Engineer: The target is a histidine kinase domain-containing protein from Streptomyces klenkii.

Target sequence: MLARLRGVERRIAEAASLFRESLAGIDDAEPGRELHATLVADCRAFAERTGILARCVGVTPVPELDAERRRALVAVAREALLNVEKHARAGSVVVSLASLDGGVSMAVADDGLGLAGDPDPAWSSGRGLLAARERLERLGGTLSVVSDEDGGLTVRAWLP

Starting binder: SESEENKEEIQKLLEFIKKFLLDNGISEDTAEKIVKNAADQVKENGLEDSEEGIFYLFYFKRGIAIFIESMQ

Here is the predicted structure of the unmutated complex.
């Protein structure tokens, strides 16, 4: 009994420590500029074309990625932005970058109706996002889609 | 002036972002680095006294919240 409880407590403490270590390593990373600059340009073009406010923010610096990894994240962002335009009924979207969990995290979050307000499931199952997810997974990454009834939809991508 | 009011609001937002990070268990040192990163991006884009700077920081806090919530 006691050994199992100590084991669980140790794992929780280890997870919290790993999170703080990911953030604490921000200073040691050589900042990459190409991914952020590409997403800033994409957000600007999206906003000009659609009238939806769009911003890319770098919460932490992220390392420079090779072209394949950078293209994989850009593909996710572009597919997520297209889905915002087509389905979200959003006034704004944020593309957020951070170095987390030993890799690069990107999130695309809108202030629209989310899945609970959108009766069409194509938003989360569109072929563009499916292809982008498969590309991330081949590189060891992940993609998820999260919705909140009080907010919009968030597409989360991560690459090691 | 509107410029002075915007500067004050930007400073308040940076302080709010720091408090948000600390309240969510981020260390003082890391929170300061993230806030400095936000302030540097506002400065690099010439937004230190503008409504655009205020909106940028609102999005920045929103971007942080996405990642903080995913860790809880």
């Amino acid at each position: 009994m006691l050994a199992r409880l100590r084991g669980v407590e140790r794992r929780i403490a280890e997870a919290a420590s790993l999170f703080r270590e990911s953030l604490a390593g921000i200073d040691d990373a050589e900042p990459g500029r190409e991914l952020h600059a590409t997403l800033v340009a994409d957000c600007r073009a999206f906003a000009e074309r659609t009238g939806i406010l769009a911003r890319c923010v770098g919460v932490t610096p992220v390392p420079e990625l090779d072209a394949e990894r950078r293209r994989a994240l850009v593909a996710v962002a572009r597919e997520a932005l297209l889905n915002v335009e087509k389905h979200a009924r959003a006034g704004s979207v944020v593309v957020s970058l951070a170095s987390l969990d030993g890799g690069v995290s990107m999130a695309v979050a809108d202030d629209g109706l989310g899945l609970a307000g959108d009766p069409d499931p194509a938003w989360s199952s569109g072929r563009g996002l499916l292809a982008a997810r498969e590309r991330l997974e081949r590189l060891g990454g992940t993609l998820s889609v999260v919705s909140d009834e009080d907010g919009g939809l968030t597409v989360r991508a991560w690459l090691p | 002036s509107e410029s002075e009011e915007n500067k004050e609001e930007i400073q308040k937002l940076l302080e709010f972002i720091k408090k948000f990070l600390l309240d969510n268990g981020i260390s003082e040192d890391t929170a300061e680095k993230i806030v400095k990163n936000a302030a540097d991006q506002v400065k690099e884009n010439g937004l230190e006294d503008s409504e655009e700077g205020i909106f940028y920081l609102f999005y920045f806090k929103r971007g942080i919240a996405i990642f903080i919530e995913s860790m809880q």

Analyst: Every structure and binding effect here is a prediction, and none of these binders has been made or tested.

Engineer: What happens with Y59W and F60L in the binder's third helix?

Analyst: Predicted binding is weaker, so the starting binder remains the working design. Y59 lies against the target's strand residues R55, S92 and V94; the bulkier tryptophan reaches L53 but gives up S92. L60 keeps phenylalanine's partners, target V57 and V59. Either substitution could be responsible.

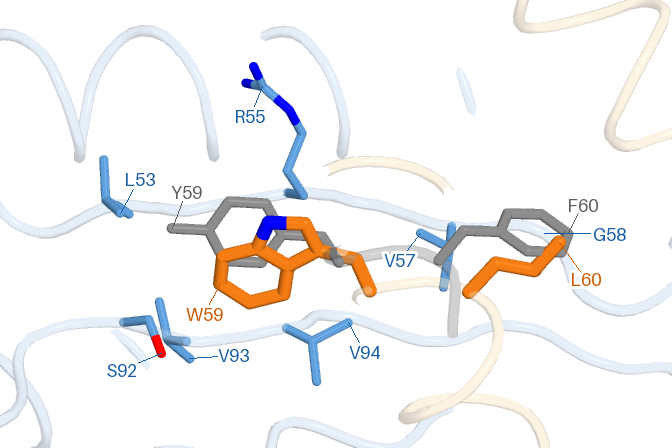
Y59W and F60L near target R55, V57 and V94, with old side chains gray, new ones orange and target residues blue. Dashes in these pictures mark polar contacts in a single prediction; the text counts only contacts that most of the models share.

Engineer: And E15A with Y59F?

Analyst: This pair is predicted to bind better and becomes the working design. Position 15, in the first helix, has no lasting target contact either way. F59 keeps tyrosine's partners, suggesting the hydroxyl is dispensable, and binder G25 gains a backbone hydrogen bond to target R20. The credit can't be divided.

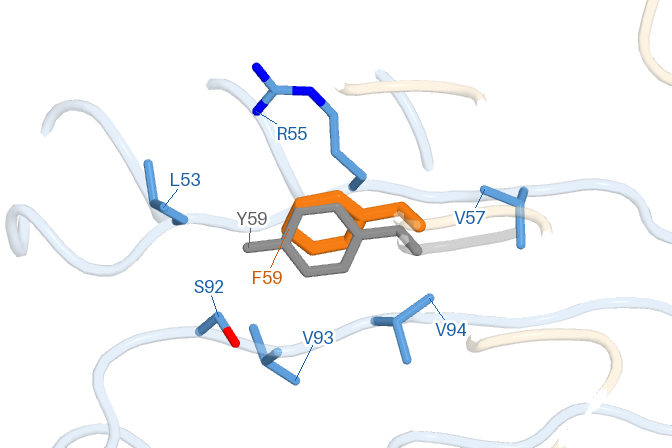
Y59F beside target R55, S92 and V94.

Engineer: What about G25N, Y56F and I68E?

Analyst: The variant is inferior by the score. Loop residue 25 loses its bond to target R20, and E68 gives up isoleucine's hydrophobic contact with target F19, while F56 still rests on V57. The binder shifts, gaining a salt bridge from E69 to target R156 but losing one from E52 to target R55.

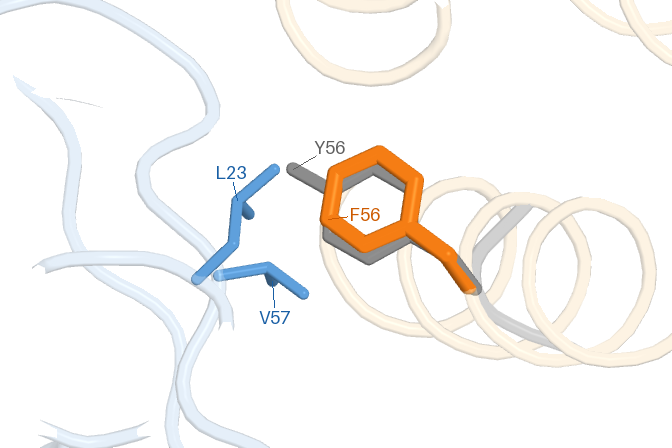
Y56F near target L23 and V57, with the old binder overlaid on the new pose.

Engineer: Next, G25Q and F59R?

Analyst: Predicted binding is far weaker, with no reliable placement of the binder. Arginine replaces a ring lying on target R55 and V94, so charge repulsion is plausible, though the change at 25 may contribute.

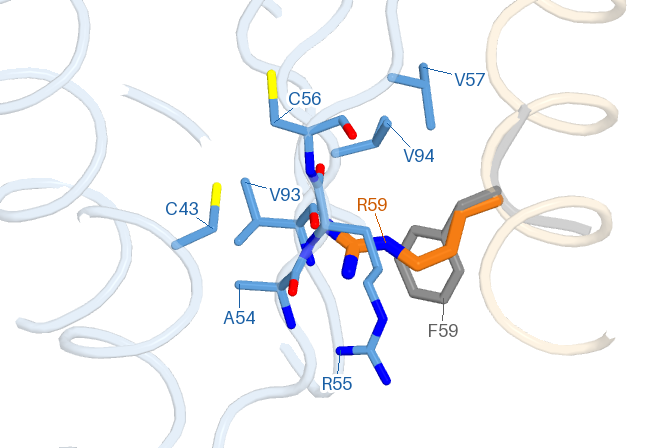
F59R overlaid on the earlier pose, near target R55 and V94.

Engineer: How do Y56F, F59Y and R62D fare?

Analyst: They are predicted to bind far worse, and the pose is uncertain. F56 and Y59 have each appeared in docked designs, which casts suspicion on R62D. Binder R62, in the third helix, hydrogen-bonds to target S92 and the A109 backbone while lying against V94. Short, acidic aspartate probably can't do the same.

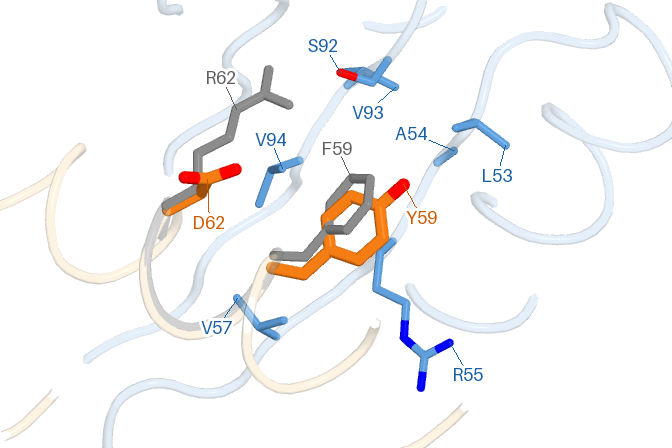
F59Y and R62D near target R55, S92 and V94.

Engineer: And K33R, E52D and M71G?

Analyst: Predicted binding weakens. Binder R33 and D52 preserve the salt bridges to target D27 and R55, respectively, though lysine's packing against D27 goes. Near the binder's end, glycine abandons methionine's contacts with target A15, L18 and F19. That lost hydrophobic cover may be the cost.

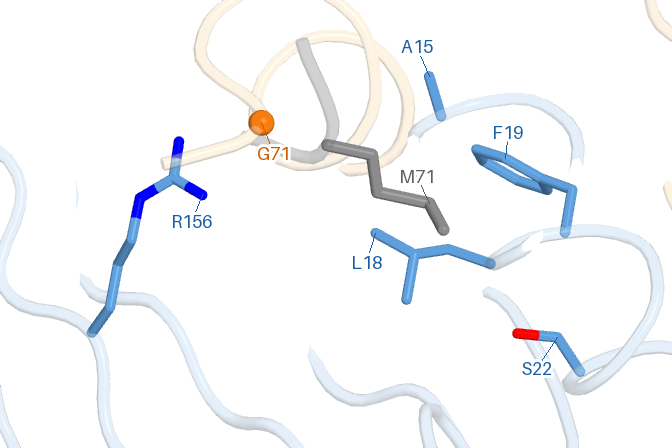
M71G beside target A15, L18 and F19.

Engineer: What do Q41G and R62Y do?

Analyst: The result is far inferior by the score, with no dependable pose. Binder Q41 only grazes target H36, although glycine could loosen the second helix. Tyrosine probably can't reproduce arginine's hydrogen bonds to target S92 and A109.

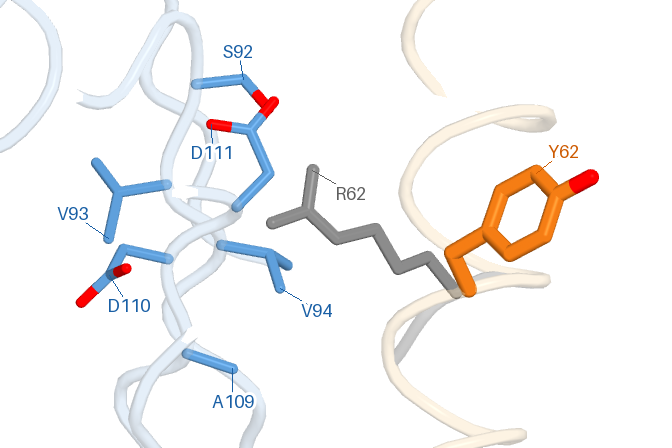
R62Y overlaid on the earlier pose, near target S92, V94 and A109.

Engineer: How about F59L with F60M?

Analyst: Predicted binding is much weaker, and no clear binding position emerges. The original rings cover target R55, S92 and V94, and V57 through V59. Both replacements are hydrophobic, so broad, flat shape may matter too.

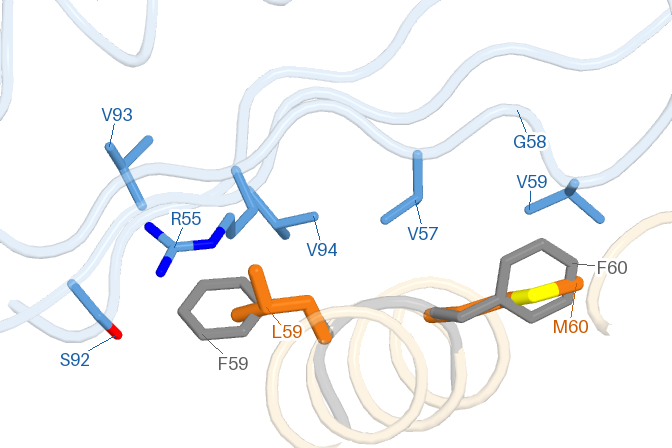
F59L and F60M overlaid on the earlier pose, near target R55, V57 and V94.

Engineer: Then E52Q and R62L?

Analyst: This variant is predicted to bind far worse and has no trustworthy pose. Neutral glutamine can't form E52's salt bridge to target R55, and leucine's side chain can't hydrogen-bond. Every replacement of binder R62 has unsettled the prediction, though always alongside other substitutions.

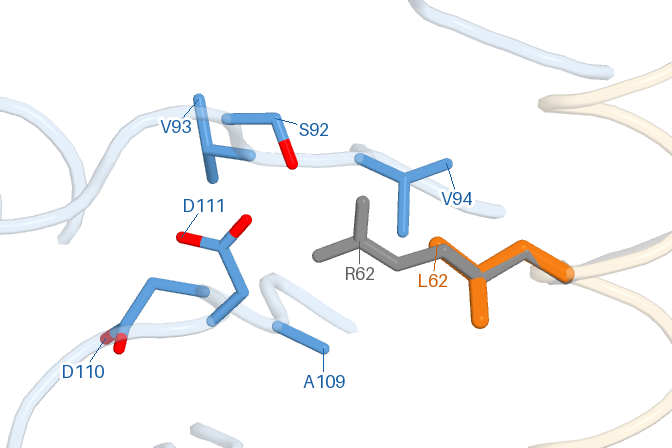
R62L overlaid on the earlier pose, near target S92, V94 and A109.

Engineer: What of I34A, E52K and M71E?

Analyst: By the score they are far inferior, leaving the placement unresolved. Alanine trims a side chain that brushes target L23, I26 and V59. Lysine puts positive charge where target R55 had an acidic partner, and glutamate replaces methionine on a hydrophobic patch. Any could hurt.

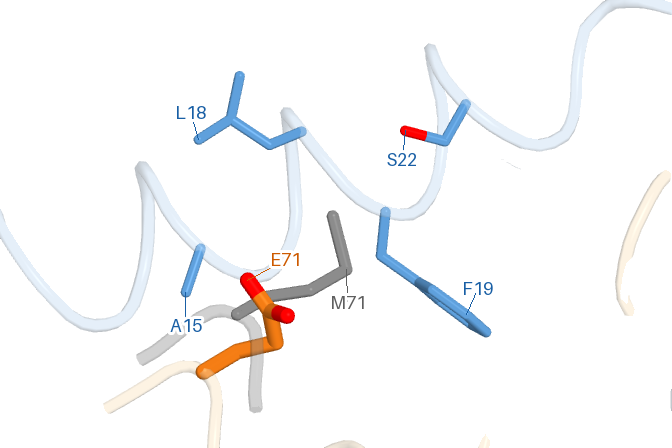
M71E overlaid on the earlier pose, near target A15, L18 and F19.

Engineer: And F60V with S70E?

Analyst: Predicted binding is far weaker, without a credible pose. Valine is probably too short to cover target V57 through V59, and it suits helices poorly. Binder S70 touches target R156 and hydrogen-bonds to it through the backbone; glutamate might be expected to suit that neighbor, but the pair shows no benefit.

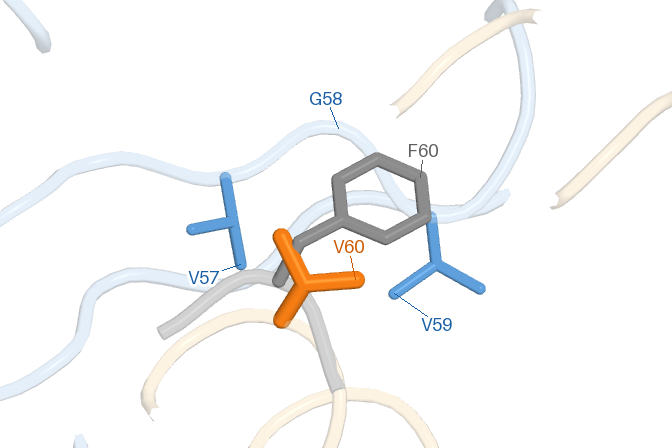
F60V beside target V57, G58 and V59.

Engineer: What comes of K33E and I64V?

Analyst: Predicted binding is far stronger, making this the working design. E33 loses lysine's salt bridge to target D27, and the smaller V64 only skims target V59. The binder shifts: its I34 settles on target V59 and T60, and its F55 on target I12, while contacts from binder 25, 26 and 30 disappear. The new seating may explain the gain, but neither substitution is isolated.

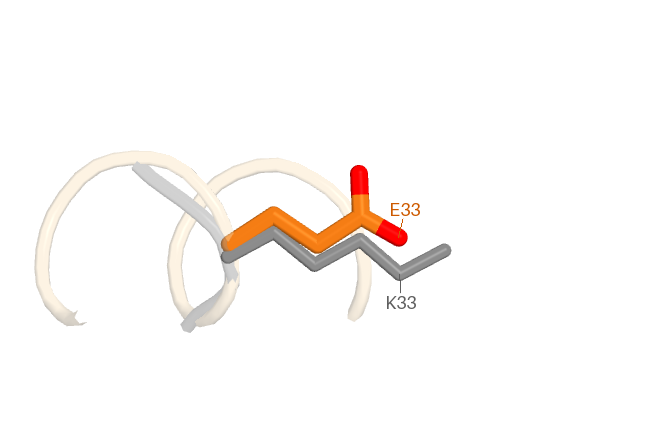
K33E with the old binder overlaid on the new pose and no target residue near enough to draw.

Engineer: Now N45M, E51L and E69D?

Analyst: Predicted binding is essentially unchanged, and these aren't kept. M45 touches target L23 as asparagine did, and position 51 trades target V8 for R11. The shorter D69 loses the salt bridge to target R156. Packing gains at binder F59 and V64 may offset the losses.

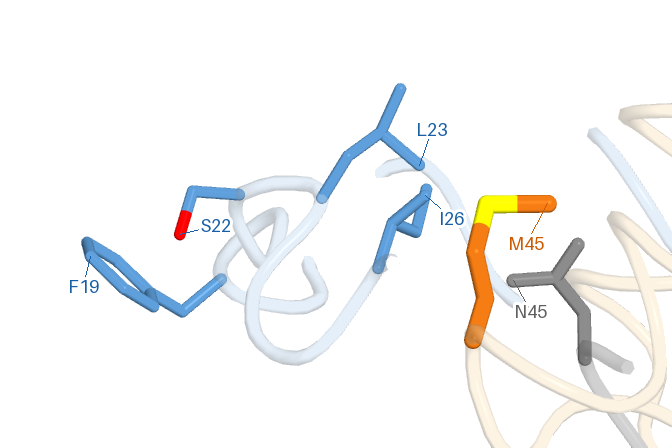
N45M near target F19 and L23.

Engineer: What about Q11K, F59Y and V64I?

Analyst: They are predicted to bind much worse. Position 11 stays clear of the target. Y59 keeps target R55 and V94 but loses L53 and S92, while I64 presses on target V59. The pose shifts and binder I34 leaves that valine, so restoring these starting residues may undo the favorable seating.

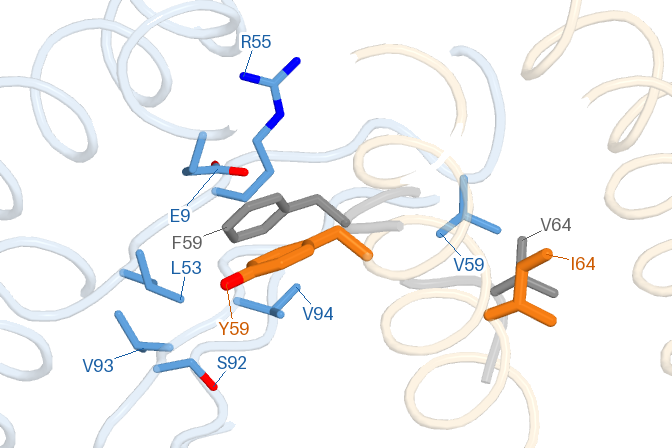
F59Y and V64I near target R55, V59 and V94.

Engineer: And E51F with I66Y?

Analyst: The pair is far inferior by the score. F51 loses glutamate's contact with target V8. In the third helix, Y66 keeps isoleucine's contact with target A107, adds V94, A109 and T154, and hydrogen-bonds to D148. These contacts don't explain so large a drop.

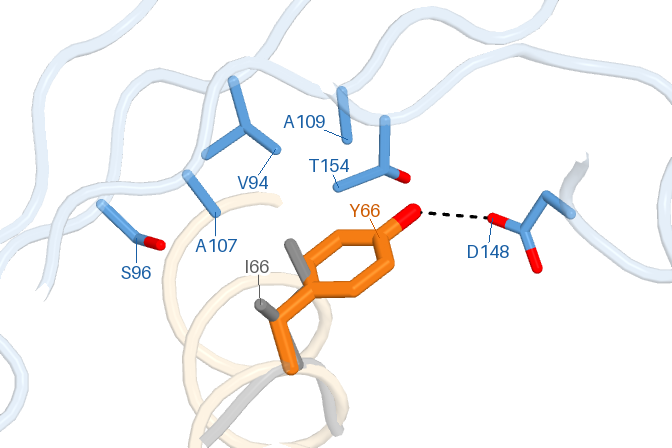
I66Y among target V94, A107, A109, D148 and T154.

Engineer: How do K18L, F55E and F67Y fare?

Analyst: Predicted binding is stronger, and all are carried forward. Position 18 remains away from the target. Binder E55 exchanges phenylalanine's packing on target I12, L53 and R55 for a salt bridge with R55. Y67 keeps target V59, T60 and A98, and binder F59 adds V93 as the pose shifts. The charge pairing plausibly helps, though it isn't isolated.

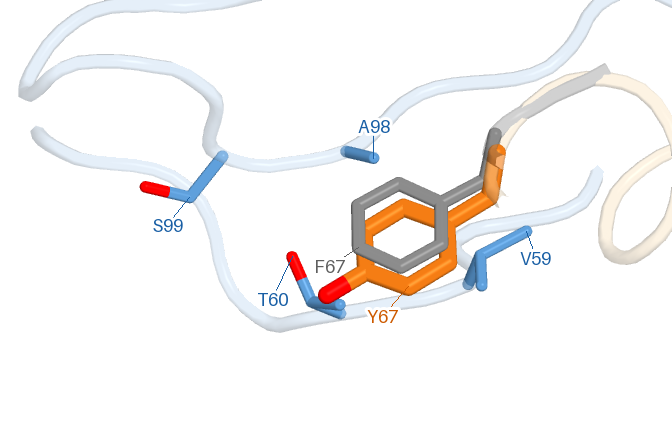
F67Y beside target V59, T60 and A98.

Engineer: Which design is best overall?

Analyst: That last one, carrying E15A, K18L, K33E, F55E, Y59F, I64V and F67Y. It is predicted to bind far better than the start, with a confidently modelled interface.

Final binder: SESEENKEEIQKLLAFILKFLLDNGISEDTAEEIVKNAADQVKENGLEDSEEGIEYLFFFKRGVAIYIESMQ

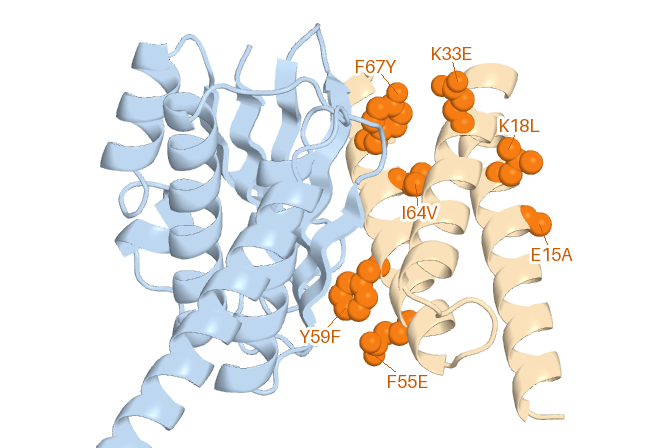
The final complex, with the target pale blue, the binder pale orange and substituted side chains as orange spheres.

Engineer: What does this target want from a binder?

Analyst: The predictions favor a helix laid across its strands. That means phenylalanine at binder 59 over target L53, R55 and S92 through V94, and aromatic rings at binder 56, 60 and 67 along target V57 through T60. Arginine at 62 supplies hydrogen bonds to target S92 and A109, while glutamates at 55 and 69 pair with target R55 and R156.

From the second helix, I34 rests on the target's V59–T60 loop and N37 bonds to the backbone of target G58 and V59. Compact hydrophobic residues appear to suit binder 64 and 66.

The predictions disfavor replacing R62, dropping the rings at 59 or 60, and placing positive charge near target R55, though all that evidence comes from combined substitutions. Extra contacts alone don't ensure stronger predicted binding.